Shaping a helical minibinder against a putative viral lysis accessory protein

A long, shallow helical surface offers a binder no deep pocket to fill. On this putative viral lysis accessory protein, leucines, isoleucines and alanines lay between charged side chains, posing the problem of covering nonpolar patches without stranding the charges beside them. All structures were computed, and every judgement of binding rested on a prediction for the interface rather than on a measurement.

Target sequence: MNKTIIALLSGLALAGGLTATGYWLYQRGDTNGYERYRAEQNQRDLQALAKRKAEDDRRHAAKAEDEARALAERNQAVADADAARRTADGLRAEIAAIRRTILQYSDSQPAGSSTGKTAVLLTDVLEKSVRRNEELAAFADRSWEAANLCELSYDKQQEMR

Starting design: LSELFAQLFRINAMILGYLRLWAAGNITDEGLQAAVDESRRALDDFDRDFARAIREFERHHGQ

Backbone model:
Amino acid sequence: MNKTIIALLSGLALAGGLTATGYWLYQRGDTNGYERYRAEQNQRDLQALAKRKAEDDRRHAAKAEDEARALAERNQAVADADAARRTADGLRAEIAAIRRTILQYSDSQPAGSSTGKTAVLLTDVLEKSVRRNEELAAFADRSWEAANLCELSYDKQQEMR
Amino acid sequence: LSELFAQLFRINAMILGYLRLWAAGNITDEGLQAAVDESRRALDDFDRDFARAIREFERHHGQ
């Protein structure tokens, strides 16, 4: 009688101990796994948002840089045309002074002085060069106007988006 | 386009240099004649390059 009761009580205690231990371990494992999974998912989401923001910032910086470069190219073309006009104006004043000197020298020299005649020819070449400078400045202005028309067409296309 | 401006600047500087030598009496008749020939050749070279640039511009812009 005592041996059967002792065996029954020992079996019940062993079964209860294993069940309680297993349930407790199951509860801990499940909770810890869920919290770690959520933390990892939040970390990945934050990293993805940071990457997208960085990409968007780079795109905005690239657009701003392209716009700044286009403005600088426009300003350079205008400056080149203005410099050519100033160069031509300065050279016209020098040519007028040289011509006065040549005319004064011719009046005091015998006809047929080769140096005076050759100097006049060189002055004529310089006048042609000054005229080419003015023509190049006008061409630069036309090229700049054509670039502006292309830019306006591009801007209109973007507005239709 | 800046190449064409630089080319003209060099031509102008060269011609003015020769005229200043002439005004100072520091150039011979042969030297001045060579200067005229050199200056004409340089300007002809510029005219060729400029005409090419105008043709390329017109081709791109549908003249």

The 63-residue binder laid two helices along the site. Below, residues numbered up to 63 belong to the binder, and higher numbers to the target. Each trial was made on, and compared with, the best design so far, called the template.

1. F5Y/F57L caused the modelled interface to deteriorate. F5, in the first helix, had rested against target D80, A84, L136 and A140; tyrosine kept only A84 and L136, perhaps because its hydroxyl fitted poorly there. In the second helix, the smaller L57 retained F139 and S143 but no longer reached A146. Either loss could have been responsible.

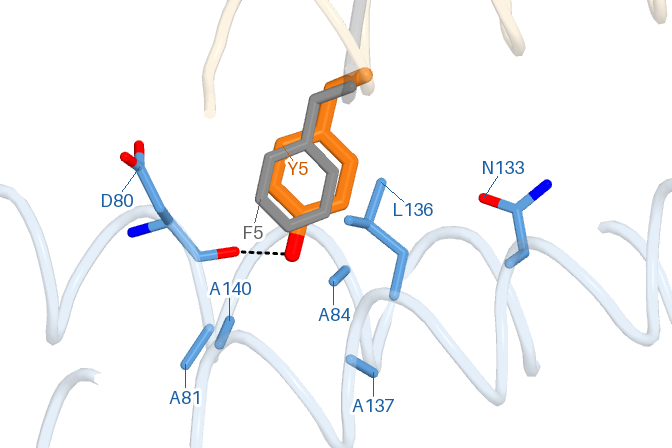
F5Y beside target D80, A84, L136 and A140, with the old side chain gray, the new one orange and target residues blue. These views use one predicted model apiece and draw its polar contacts as dashes; only those that persist from model to model count as bonds in the text.

2. With I15Y/I54F/F57D, the modelled interface deteriorated. No reliable pose emerged, so the new contacts were unknown. I15 had nestled among target L122, V125 and L126, while I54 and F57 had covered F139. Larger rings may have crowded these patches, and aspartate would be a poor partner for F139.

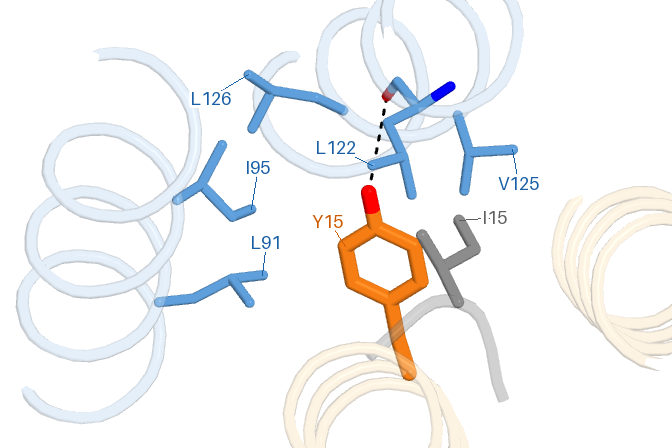
I15Y with target L122, V125 and L126.

3. L43D/F50V brought a large deterioration of the modelled interface. The binder again could not be placed with confidence. L43 had lain against target K128 and S129, and F50 against E135, L136 and F139. Both replacements withdrew nonpolar surface from the second helix, which any attraction between aspartate and K128 apparently could not offset.

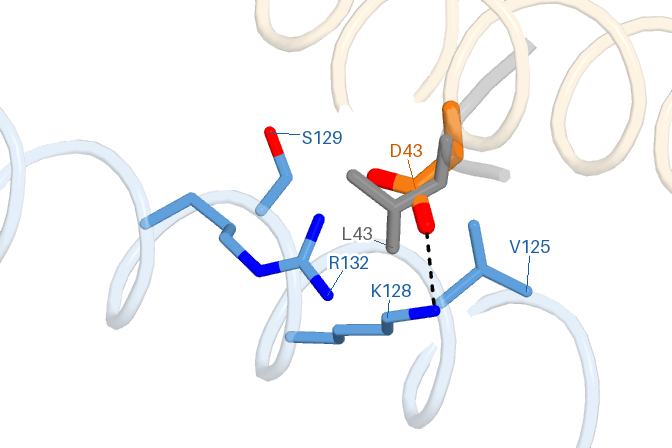
L43D with target V125, K128, S129 and R132.

4. L8I/A23E/Q33R improved the modelled interface greatly. I8 kept leucine's contacts with target R132 and N133, E23 grazed I98 and T101 where alanine had had no steady partner, and R33 settled more fully against T118. Elsewhere, binder F9 gained A83 and A84, and N12 formed a hydrogen bond to N133, although D29 lost one to T115. The first helix may have seated better, but no single replacement could be credited. All three entered the template.

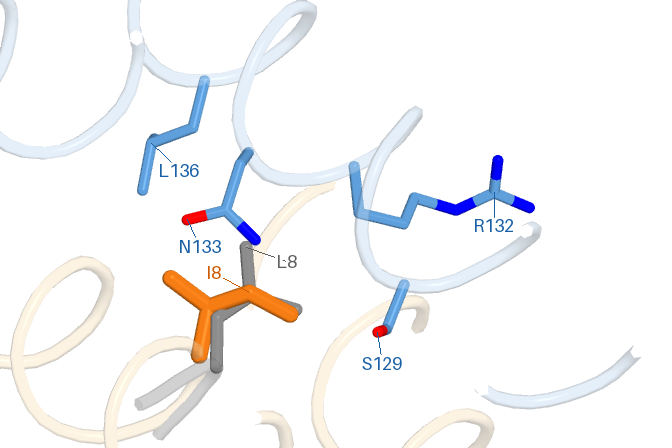
L8I with target S129, R132, N133 and L136.

5. After R20K/W22F/D29P, the modelled interface deteriorated. Lysine failed to keep the salt bridge between binder R20 and target E94. F22 retained Y105, T115 and A119 but lost tryptophan's contacts with T101 and I102, and P29 gave up aspartate's hydrogen bonds around S114, T115 and T118. Binder I8 also left R132, and N12 lost its bond to N133. This trial alone could not distinguish among these losses.

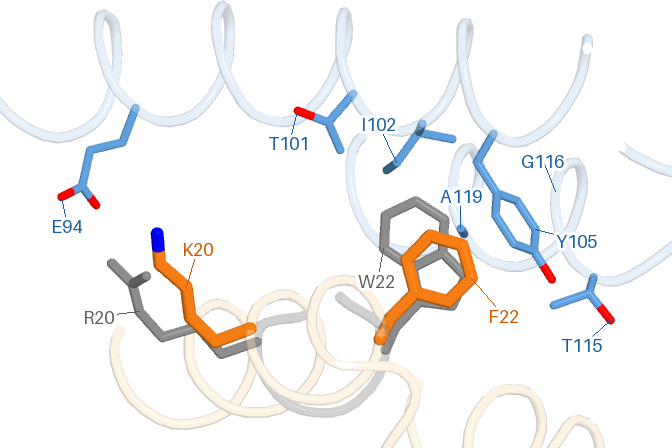
W22F and R20K with target E94, I102, Y105, T115 and A119.

6. F5K/I8Y/R20H made the modelled interface deteriorate sharply. The template's F5 had spanned target D80, A81, A84, L136, A137 and A140, whereas lysine only brushed L136. Y8 exchanged R132 for L91, the shorter H20 lost E94, and binder F9 came away from A83 and A84. Placing a charge on an alanine-rich patch was one plausible cost among several.

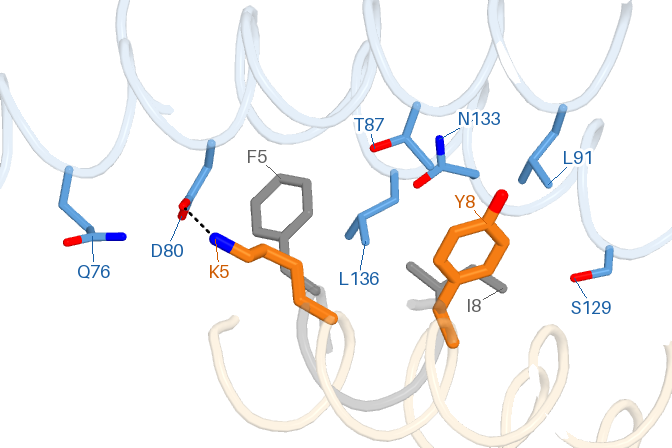
F5K and I8Y with target D80, L91, N133 and L136.

7. For L19G/A35F/F57Q, the deterioration of the modelled interface was large. Glycine, which has no side chain and tends to destabilize helices, abandoned L19's contacts with target I98 and L122. Q57 held only F139, losing S143 and A146. F35 met L122 more fully than alanine had, but this evidently did not compensate.

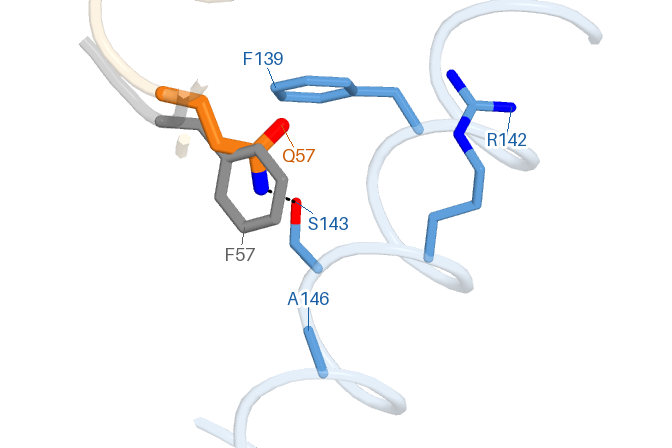
F57Q with target F139, S143 and A146.

8. L4Q/L32E led the modelled interface to deteriorate severely. The prediction gave no dependable pose. L4 had covered target L136, and L32 had sat on T118 and A119, far along the site. Polar side chains are costly to bury without partners, which may explain the result.

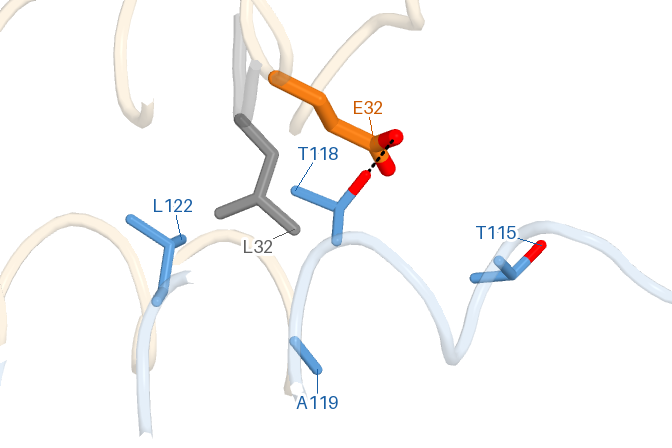
L32E with target T115, T118, A119 and L122.

9. Under F46M/F50L/F57R, the modelled interface deteriorated. M46 lost target R132 and only skimmed L136, while L50 made marginal contact with E135, L136 and F139. R57 formed a hydrogen bond to S143 but relinquished A146. The broad aromatic rings probably covered this stretch better than their replacements did.

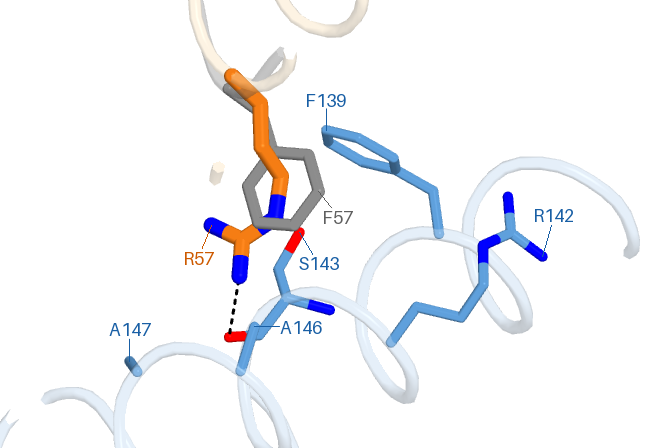
F57R with target F139, S143 and A146.

10. D47E/F50Y also saw the modelled interface deteriorate. The longer E47 kept the salt bridge to target R132 and added one to K128, and Y50 bonded to the backbone of E135 while still covering L136 and F139. These local gains did not explain the outcome. Losses elsewhere, including binder I8 against R132 and N12 with N133, may have outweighed them.

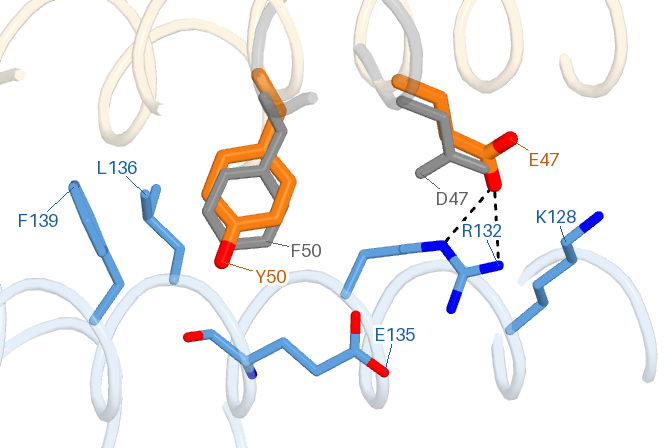
F50Y and D47E with target K128, R132, E135, L136 and F139.

11. With W22F/D29P, the modelled interface improved. F22 lay against target I102, Y105 and A119, giving up T101 and T115, while P29 shed aspartate's hydrogen bonds and just grazed T115. The contacts offered no clear reason for the gain, although proline may have stiffened the start of the second helix. Both replacements were carried forward. This design differed from that of trial 5 only in retaining R20, which identified R20K as the harmful replacement there.

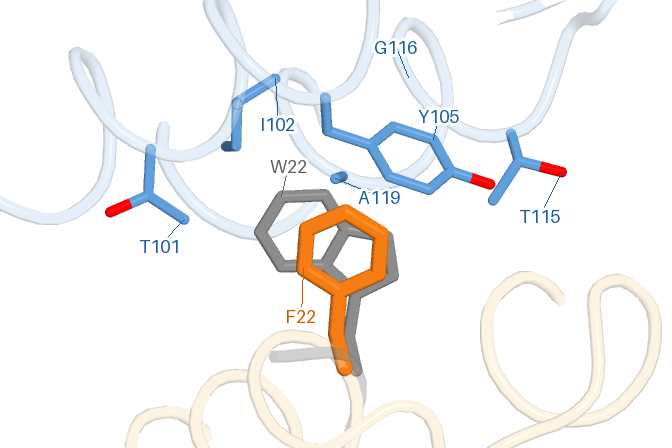
W22F with target T101, I102, Y105, T115 and A119.

12. F5D/F9V/E23V produced a steep deterioration of the modelled interface. D5 kept only glancing contact with target N133 and L136, and V9 lost A83 and A84. V23 gained a closer contact with T101, but binder N12 slipped from L91 and N133. Removing both rings probably left the alanine-rich patch uncovered.

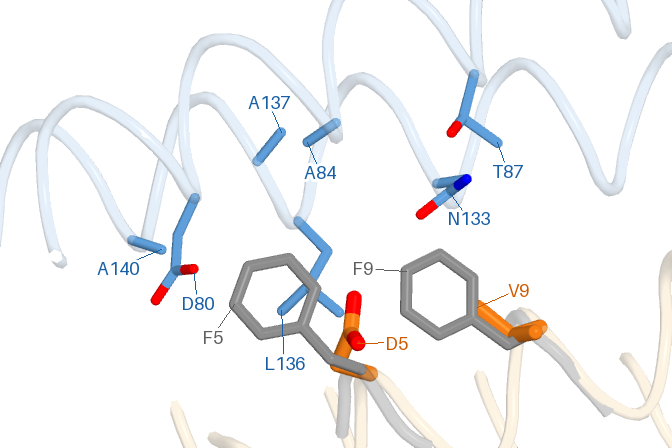
F5D and F9V with target D80, A84, L136 and A140.

13. Following R20K/N26R, the modelled interface deteriorated. K20 scarcely reached target E94, and loop position 26 had no steady partner before or after. Lysine preserved the charge, but presumably lacked the reach and hydrogen-bonding geometry of arginine's guanidinium group.

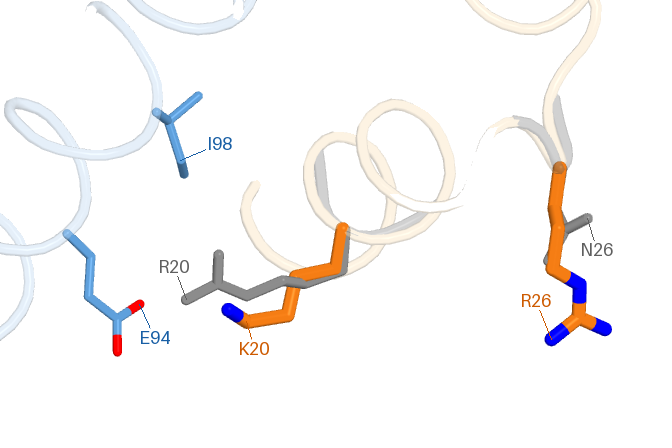
R20K and N26R with target E94 and I98.

14. R20K/D44A made the modelled interface deteriorate considerably. The bridge to target E94 vanished, as did the contacts of binder I8 with R132 and N12 with N133. Neither residue at position 44 held the target, so the contacts left the size of the decline unexplained.

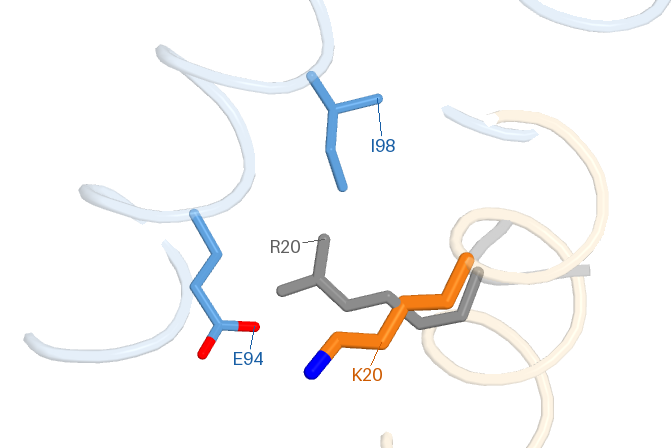
R20K with target E94 and I98.

15. A large deterioration of the modelled interface followed R20K/D49N. K20 again had no steady partner, the same I8 and N12 contacts disappeared, and binder H61 left target A146. Position 49 stayed off the interface, so any contribution from it was probably indirect.

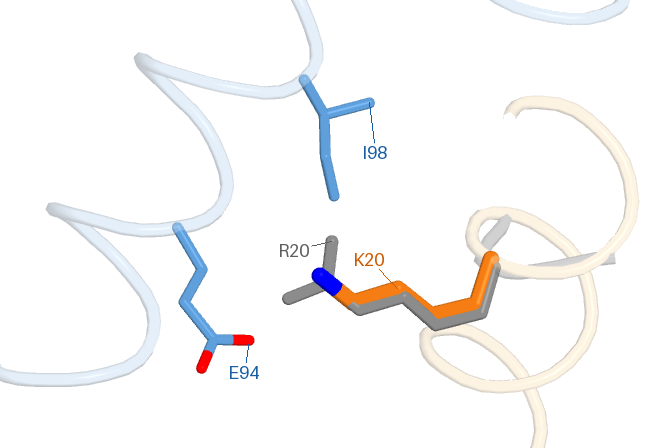
R20K beside target E94 and I98.

16. With F5Y/E23W, the modelled interface deteriorated markedly. As in trial 1, Y5 kept only target A84 and L136, suggesting little room for a hydroxyl. W23 reached T101 and I102, but binder L19 lost I98, possibly displaced by the bulky ring nearby. The two effects could not be separated.

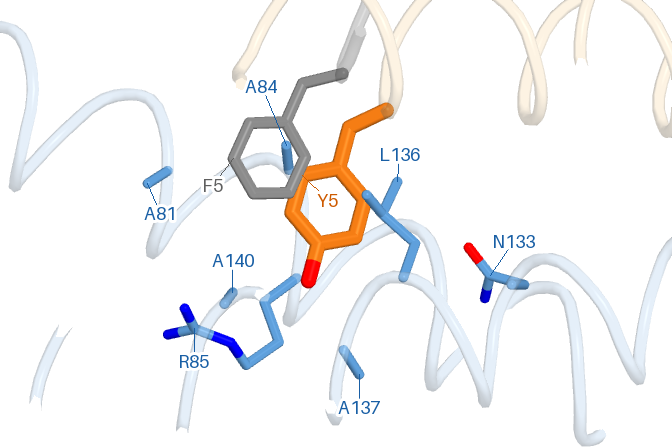
F5Y with target A81, A84, L136, A137 and A140.

The best design overall was that of trial 11, carrying L8I/W22F/A23E/D29P/Q33R. Its modelled interface was confidently predicted and greatly improved over the start.

Final design: LSELFAQIFRINAMILGYLRLFEAGNITPEGLRAAVDESRRALDDFDRDFARAIREFERHHGQ

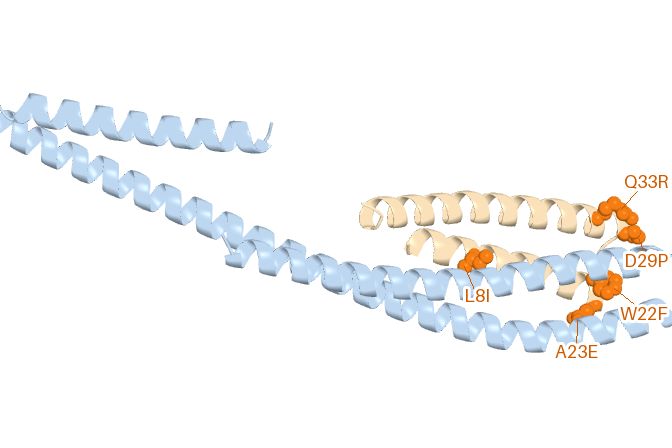
The final complex, with the target pale blue, the binder pale orange and side chains differing from the start as orange spheres.

The predictions favored continuous nonpolar cover along both binder helices. In the first, this meant phenylalanine at 5 and 9 over the patch around target A84, aliphatic side chains at 4, 8, 15 and 19 against L136, R132, L126 and I98 respectively, and an aromatic ring at 22 near I102 and Y105. In the second, it meant L32, V36 and L43 along the stretch from T118 to S129, then F46, F50, I54 and F57 around L136 and F139, with proline at 29 near the helix start.

Among polar contacts, the clearest predicted preference was for arginine at binder position 20, facing target E94. The best design also kept N12 bonded to S129 and N133, and D47 paired with R132. The predictions disfavored lysine at 20, tyrosine or a charge at 5, and smaller or polar side chains in place of the packing residues, although most of these were tested only in combination. An added salt bridge or hydrogen bond did not by itself guarantee a better modelled interface.